Researcher: The target is an HTH luxR-type domain-containing protein from Actinomycetota: MRDLGDRSRVGAKGAGALTSREREILRLVAQGLTNAEIAGRLYISTRTAGNHVSNILTKLGLRSRAEAAAYAALHPAG

The starting binder is a nanobody, numbered sequentially along its chain: DVQLVESGGGSVQAGGSLRLSCAASGRTSSIKADAWFRQAPGKEREFVVAINLSGGSTSYADSVKGRFTISVDNAKDTVYLQMNSLKPEDTAVYYCAAVVQRSPSSRPTFYWGLGTQVTVSS

Co-folded model of the target and the binder:
Amino acid sequence: MRDLGDRSRVGAKGAGALTSREREILRLVAQGLTNAEIAGRLYISTRTAGNHVSNILTKLGLRSRAEAAAYAALHPAG
Amino acid sequence: DVQLVESGGGSVQAGGSLRLSCAASGRTSSIKADAWFRQAPGKEREFVVAINLSGGSTSYADSVKGRFTISVDNAKDTVYLQMNSLKPEDTAVYYCAAVVQRSPSSRPTFYWGLGTQVTVSS
Repeated sequence: MRDLGDRSRVGAKGAGALTSREREILRLVAQGLTNAEIAGRLYISTRTAGNHVSNILTKLGLRSRAEAAAYAALHPAG
Repeated sequence: DVQLVESGGGSVQAGGSLRLSCAASGRTSSIKADAWFRQAPGKEREFVVAINLSGGSTSYADSVKGRFTISVDNAKDTVYLQMNSLKPEDTAVYYCAAVVQRSPSSRPTFYWGLGTQVTVSS
């Protein structure tokens, strides 16, 4: 796949493709927080939290929140 | 192919303890983590704990921190989950999982056990 500067297409190279905010949200997912709980913690809407989680799954090539939580255990620093 | 079989589930009163075991076969160096998940009736499967096999670091869901402990016995190819101070909210089918990732840029593959029921009554 050609990557022509589109940030959403950084080749899905692990947590390095995530923004700082996305890494923060991934850690909260790994702790078992729901989208509503994440929203409350970060002072954003539940819909916004859900969009972030969806973007994280897409960037990392993951199929579910459960997979994202396990991914976070593999990559705790990033 | 990684095959996982959980055991040790059962019924216990609140405040009690259980230890779950996950016997693994077909483990390879491509396995990067072992994990436990759970699924309560009518809910999505949720993360409980994982251990990174490279350095032994652990990550626990907030709801189980201080009560649950993951451990691995490499000689027996077995992963354990010690569950203490159990609450009715811990009632679920518990699944062990092995996470295979062949390179840092590849999609991880998850192998799942069949699950073991844990019931905590008040």

Modeller: Every structure and binding outcome here is a computed prediction, with nothing measured experimentally.

Researcher: Say whether Ala33Val/Val99Ile/Arg107Gln in the binder hurts or helps binding.

Modeller: It is predicted to help, and this becomes the working design. In CDR1, Val33 adds the target's Ala73 to the Leu74 contact alanine makes. In CDR3, Ile99 reaches target Ala70 as well as Leu74, and Gln107 lies against target Leu60 and Gly61, where arginine meets only Gly61. Slightly larger aliphatic side chains plausibly fill the space over the small alanines of the target helix, though no single mutation can take the credit.

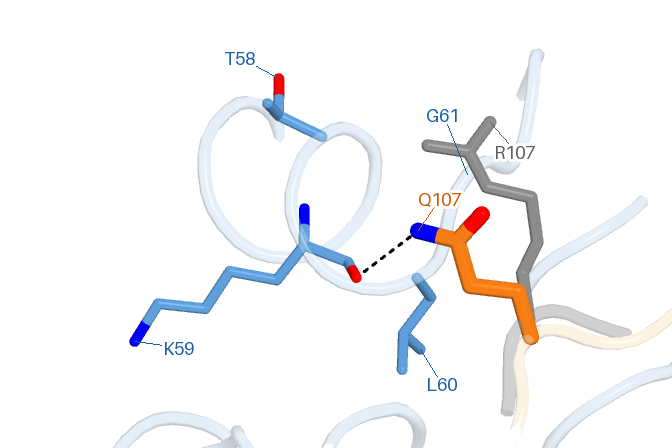
Arg107Gln near target Thr58 through Gly61, with the old binder laid onto the new pose, the old side chain gray, the new one orange and target residues blue. Only one of the repeated predictions is pictured each time, with dashes for its possible hydrogen bonds; a bond that most other predictions lack is treated as absent in the text.

Researcher: Does Pro104Val/Ser106Asp/Phe110Leu improve complementarity with the target?

Modeller: No, predicted binding worsens greatly, with no reliable pose. Of these CDR3 residues, Pro104 and Ser106 only graze the target in the working design, but Phe110 rests on its Leu62, Glu67 and Ala70. Leucine may not cover that patch as a flat ring does, and losing proline may loosen the loop.

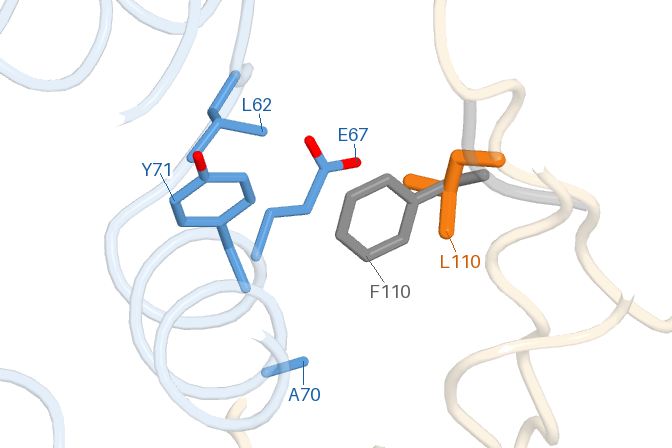
Phe110Leu, laid onto the earlier pose, near target Leu62, Glu67, Ala70 and Tyr71.

Researcher: Tell me whether Ile99Tyr/Ser105Asp/Phe110Lys affects binding.

Modeller: It seems to: modelled binding weakens sharply, and the binder cannot be placed with confidence. Beforehand, Ile99 touches target Ala70 and Leu74, and Ser105 forms backbone hydrogen bonds with target Lys13 and Gly14. Tyrosine could crowd the helix, while lysine puts a charge where Phe110 covers a largely nonpolar patch.

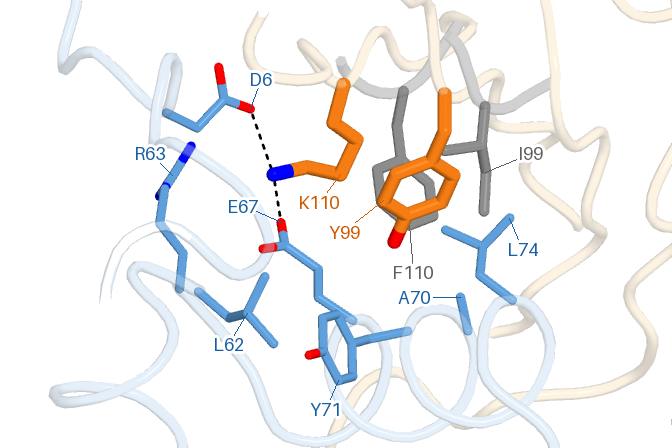
Phe110Lys and Ile99Tyr with target Leu62, Glu67, Ala70, Tyr71 and Leu74.

Researcher: Is Gln101Met likely to make the binder stickier?

Modeller: Yes, it is predicted to be stickier, and the mutation joins the working design. Glutamine at this CDR3 position touches only target Leu74, whereas methionine also reaches Tyr71. The gain belongs to this one change, probably because a flexible nonpolar chain suits a leucine and an aromatic ring better than an amide does.

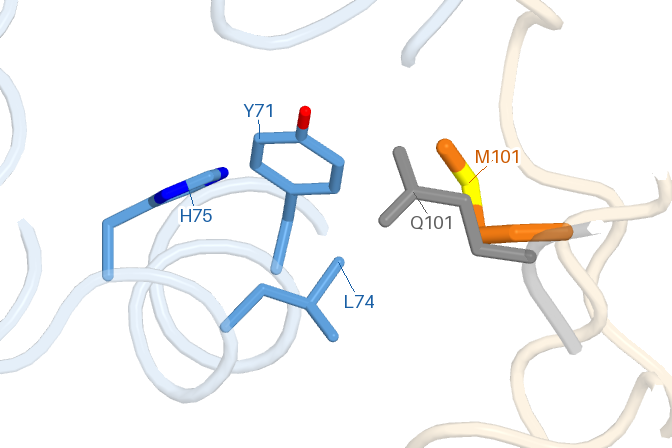
Gln101Met beside target Tyr71, Leu74 and His75.

Researcher: Is it true that Val33Ile/Ser105Thr/Gln107Lys would leave binding unaffected?

Modeller: No, computed binding drops. Ile33 touches the same target residues as valine, and Thr105 loses serine's faint contact. In the working design, Gln107 hydrogen-bonds to the backbone of target Lys59 and lies against Leu60 and Gly61; lysine keeps only Gly61. That lost fit may explain the drop, along with a lost contact between binder Phe37 and target Glu67.

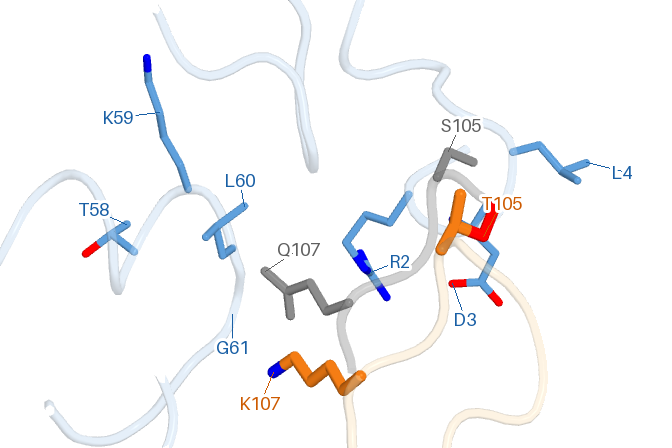
Gln107Lys and Ser105Thr with target Arg2 through Leu4 and Thr58 through Gly61.

Researcher: Does Val33His hurt or help?

Modeller: It hurts, by prediction. Histidine keeps target Leu74 but gives up Ala73, and the pose shifts. Some new contacts form, but the binder's Asn52 loses its hydrogen bond to the target Ala73 backbone, and its framework residues Phe37 and Phe47 lose Glu67 and Ala66 respectively. A polar ring seems to fit this spot on the helix less well than compact valine.

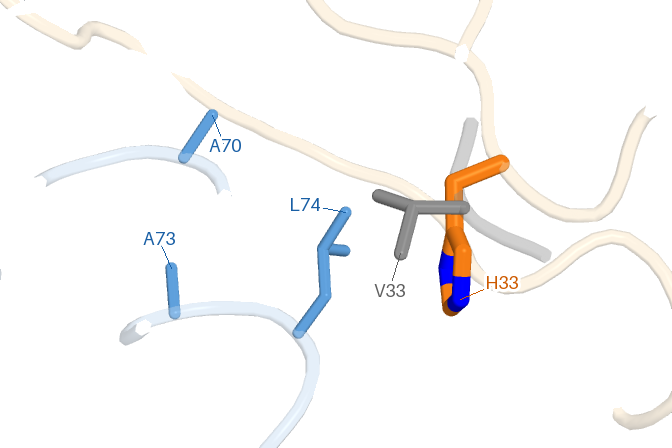
Val33His beside target Ala70, Ala73 and Leu74.

Researcher: Does Ile99Val/Ser106Gly/Gln107Asn/Phe110Leu improve the fit at the interface?

Modeller: No, predicted binding is far worse, and no dependable pose emerges. All four side chains shrink, including Ile99 over target Ala70, Gln107 along target Lys59 to Gly61, and Phe110 over target Leu62, Glu67 and Ala70. Shortening so many contacts while glycine adds flexibility may leave CDR3 too little to hold.

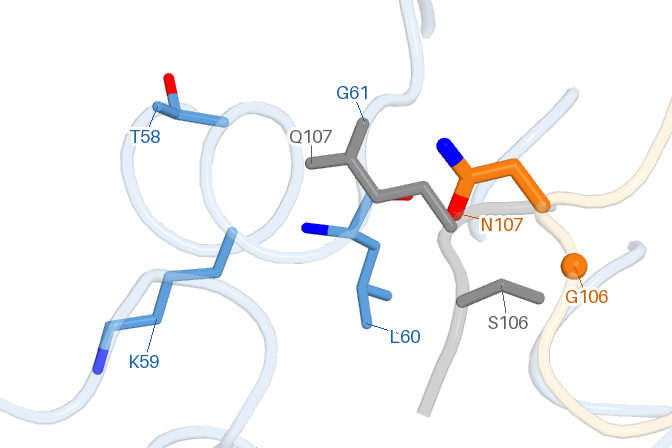
Gln107Asn and Ser106Gly with target Thr58 through Gly61.

Researcher: Tell me whether Met101Asp/Ser105Asp/Gln107Asn changes how the binder binds.

Modeller: It appears to: computed binding weakens. Asp101 keeps target Leu74 but loses Tyr71, and Asp105 stays as peripheral as serine. Asn107 keeps target Leu60, loses Gly61, and hydrogen-bonds to the backbone of Gly14 instead of Lys59. A carboxylate beside leucine and an amide with less reach are both plausible costs.

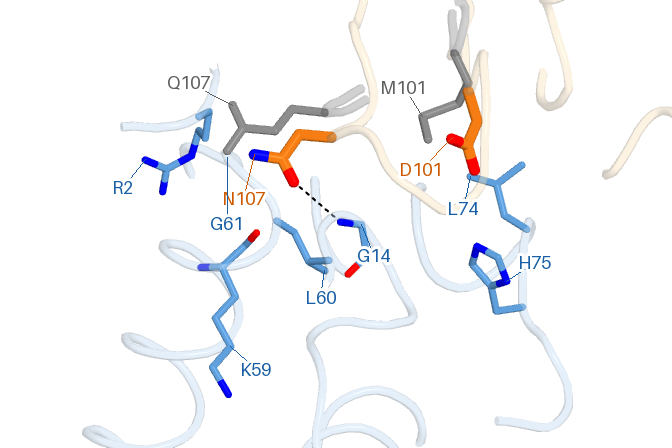
Gln107Asn and Met101Asp with target Gly14, Lys59, Leu60, Gly61 and Leu74.

Researcher: Is Ile99Val/Ser105Gly/Gln107Arg likely to give a stickier binder?

Modeller: No, it is expected to be less sticky. Val99 touches target Leu74 in place of Ala70, and Gly105 remains marginal. Arg107 retains target Gly61 but loses Leu60 and the Lys59 hydrogen bond, just as lysine does. This suggests that glutamine's amide matches that stretch of backbone better than a long positive side chain.

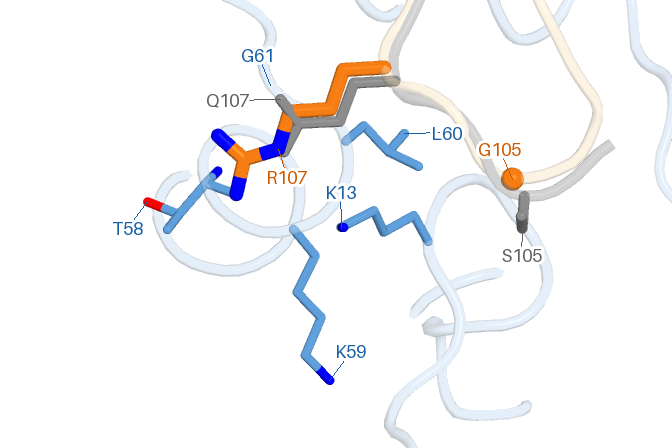
Gln107Arg and Ser105Gly with target Lys13 and Thr58 through Gly61.

Researcher: Would Ile31Thr/Gly55Ser/Met101Ala/Ser105Gln leave binding as it is?

Modeller: No, predicted binding rises, and all four enter the working design. Binder positions 31 and 55 have no lasting target contact before or after, and Gln105 only brushes target Lys13. Ala101 gives up methionine's packing and just grazes target Leu74. However, binder Ile99 gains target Tyr71, and the backbone of Pro104 hydrogen-bonds to that of target Ala15 and Gly16. CDR3 may be settling more favorably, though which mutation allows this is unclear.

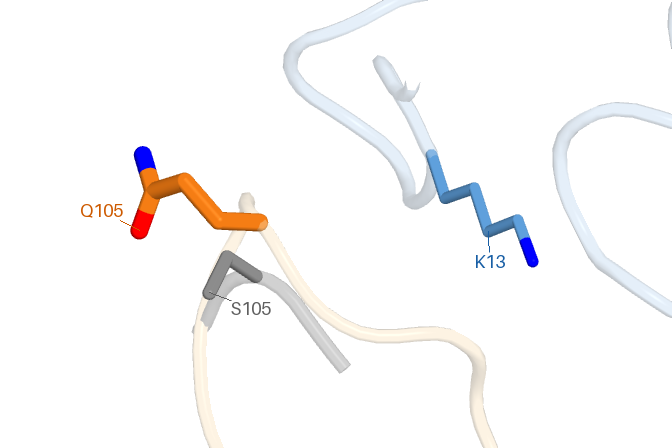
Ser105Gln beside target Lys13.

Researcher: Say whether Lys32Val/Pro104Arg/Phe110Leu helps or hurts.

Modeller: It hurts badly in the prediction, leaving no trustworthy pose. It alters three contact points: Lys32 on target Leu74, Pro104 at target Ala15 and Gly16, and Phe110 on target Leu62 and Glu67. Arginine could in principle make the same backbone bonds, but proline's ring may be what holds the loop in shape for them.

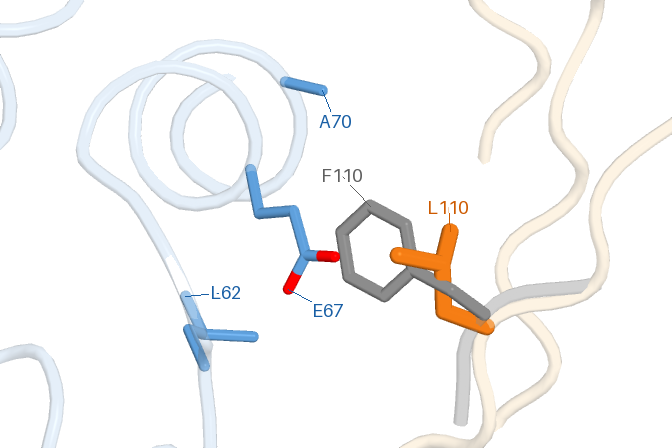
Phe110Leu, laid onto the earlier pose, near target Leu62, Glu67 and Ala70.

Researcher: Does Asn52Ser/Pro108Ile/Phe110Met improve complementarity?

Modeller: No, modelled binding falls steeply, and the binder's placement becomes uncertain. In the working design, Asn52 in CDR2 hydrogen-bonds to the target Ala73 backbone, and Pro108 nestles against target Leu60 and Tyr71. Serine may be too short for that bond. The replacements at 108 and 110 stay hydrophobic, so ring shape may also matter there.

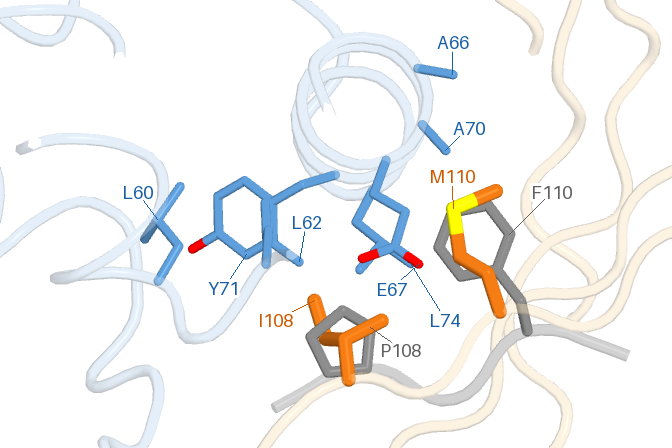
Pro108Ile and Phe110Met with target Leu60, Leu62, Glu67, Ala70 and Tyr71.

Researcher: Does Pro104Ser/Gln105Glu/Ser106Lys/Pro108Asp have any effect on binding?

Modeller: It seems to: predicted binding is much weaker, with no credible pose. Gln105 and Ser106 hardly meet the target beforehand, so the prolines are the likelier cause. Removing both could relax the loop that bonds to target Ala15 and Gly16, and Asp108 would bring a charge against target Leu60 and Tyr71.

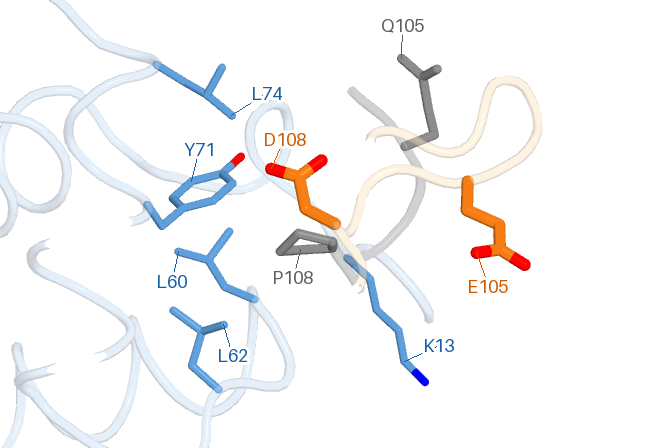
Pro108Asp and Gln105Glu, laid onto the earlier pose, with target Lys13, Leu60, Leu62 and Tyr71.

Researcher: Is Ala101Asn/Pro104Asp/Gln107Asn likely to make the binder stickier?

Modeller: No, it is predicted to be far less sticky, and no convincing pose remains. The working design's Gln107 touches target Lys13, Leu60 and Gly61 and hydrogen-bonds to the target backbone at Thr58 and Lys59. Asparagine, one carbon shorter, may not span that site. Losing Pro104 or placing polar Asn101 near target Leu74 could also contribute.

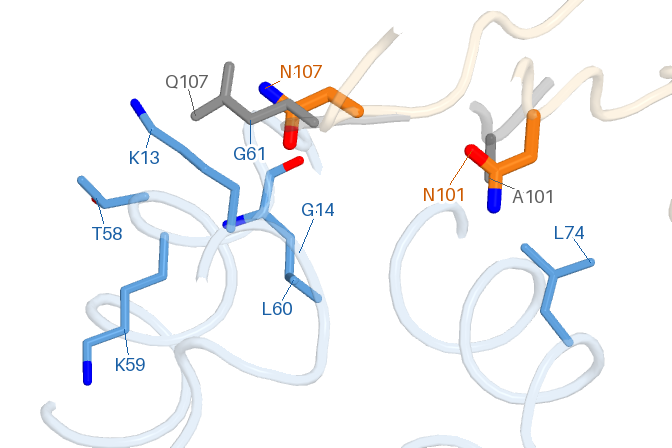
Gln107Asn and Ala101Asn with target Lys13, Thr58 through Gly61, and Leu74.

Researcher: Is it true that Asn52Trp/Gln107Tyr/Pro108Met would make no difference?

Modeller: No, computed binding drops a long way, without a reliable pose. Asn52 and Gln107 both hydrogen-bond to the target backbone, and bulky aromatics are unlikely to reproduce the geometry of those amides. Methionine also replaces the rigid proline against target Leu60 and Tyr71. The three effects cannot be separated.

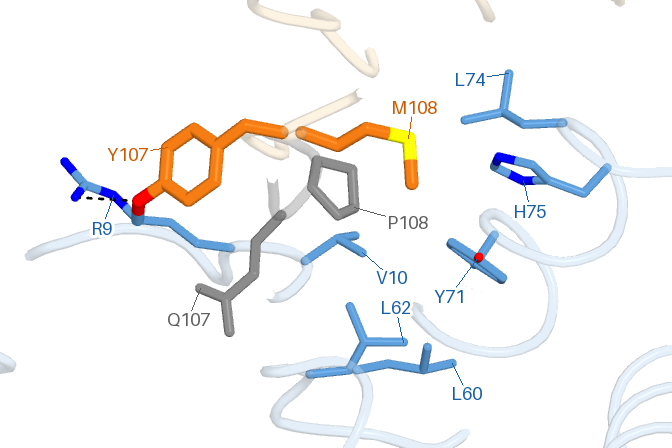
Gln107Tyr and Pro108Met with target Arg9, Val10, Leu60, Leu62 and Tyr71.

Researcher: Say whether Val33Asn/Ala50Leu/Ser106Asp hurts or helps.

Modeller: It is predicted to hurt a great deal. Asn33 loses target Ala73, and Asp106 loses serine's slight contact. In CDR2, Leu50 presses on target Ala73 and Leu74, where alanine only skims the helix, but binder Lys32, Phe37 and Phe47 lose target Leu74, Glu67 and Ala66 respectively. Leucine may prop the helix away from the framework, and asparagine may be too polar to replace valine.

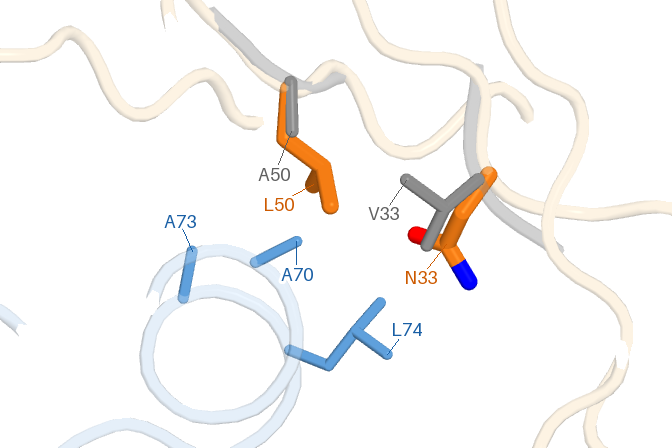
Ala50Leu and Val33Asn near target Ala70, Ala73 and Leu74, with the old binder laid onto the new pose.

Researcher: Does Ala101Phe make the surfaces more complementary?

Modeller: No, modelled binding worsens greatly. The ring reaches target Tyr71 and His75, and some contacts appear elsewhere, but binder Val33 loses target Ala73 and Leu74, and Lys32 loses Leu74 too. Since flexible methionine is accommodated here in an earlier design, the rigid bulk of phenylalanine probably displaces CDR1 from the helix.

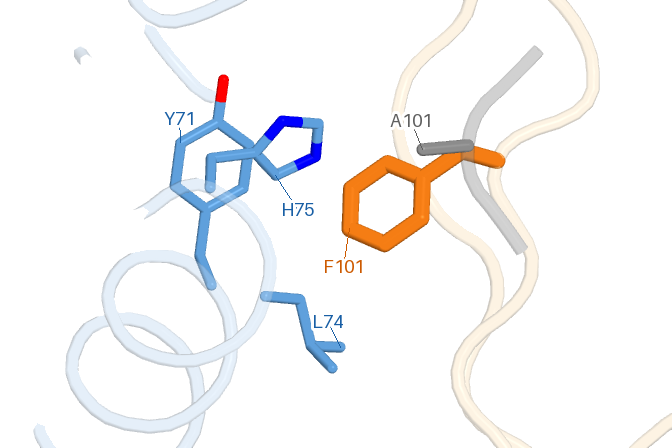
Ala101Phe beside target Tyr71, Leu74 and His75.

Researcher: Tell me whether Asp34Met/Ser54Arg/Thr58Ala in the binder affects binding.

Modeller: It seems to: predicted binding improves, and the working design takes all three. Position 34 in CDR1 and positions 54 and 58 in CDR2 make no persistent target contact before or after. Elsewhere, binder Asn52 gains a hydrogen bond to the backbone of target Leu74, and Ala101 now rests against that leucine. The effect looks indirect, and the contacts do not reveal its cause.

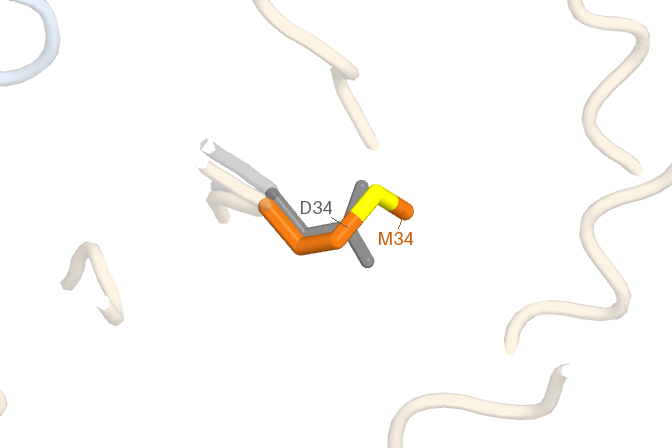
Asp34Met, with no target residue close enough to be drawn.

Researcher: Which design is best overall?

Modeller: That last one, which is predicted to bind far better than the start, with moderate confidence in its interface. It carries Ile31Thr/Ala33Val/Asp34Met/Ser54Arg/Gly55Ser/Thr58Ala/Val99Ile/Gln101Ala/Ser105Gln/Arg107Gln.

Its sequence is: DVQLVESGGGSVQAGGSLRLSCAASGRTSSTKVMAWFRQAPGKEREFVVAINLRSGSASYADSVKGRFTISVDNAKDTVYLQMNSLKPEDTAVYYCAAIVARSPQSQPTFYWGLGTQVTVSS

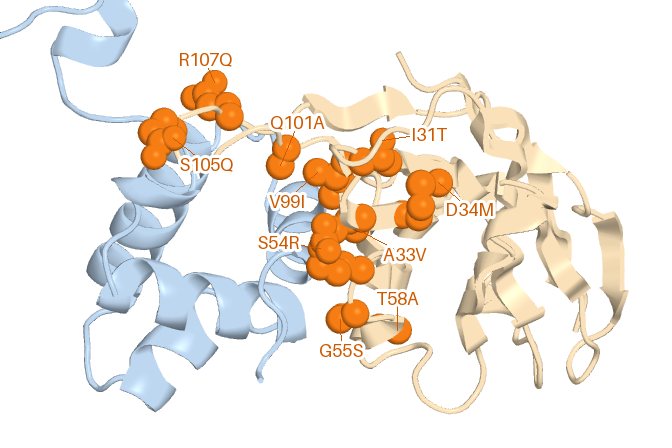
The final complex, with the target pale blue, the binder pale orange and side chains that differ from the start as orange spheres.

Researcher: What does this target want from a binder?

Modeller: The predictions favor close, mostly nonpolar cover of the target helix from Ala66 to Leu74. The binder's framework aromatics Phe37, Phe47 and Trp112 gather around its first turn, with Phe110 spanning target Leu62 and Glu67. Further along, modest side chains are preferred on the binder: valine at 33, alanine at 50, isoleucine at 99, and alanine or flexible methionine at 101, with Lys32 also leaning on target Leu74.

The favored hydrogen bonds go to the target's backbone: from binder Asn52 to Ala73 and Leu74, from Gln107 to Thr58 and Lys59, and from the Pro104 backbone to Ala15 and Gly16. Binder Pro108 adds compact packing against target Leu60 and Tyr71.

The predictions argue for keeping Pro104, Pro108 and Phe110, since every design that replaces one loses a reliable pose, although none is changed alone. They disfavor histidine at 33 and phenylalanine at 101 and, less certainly because other mutations come with them, shorter, positive or aromatic replacements for Gln107. Added bulk tends to fare poorly when its new contacts come at the expense of the existing fit along the helix.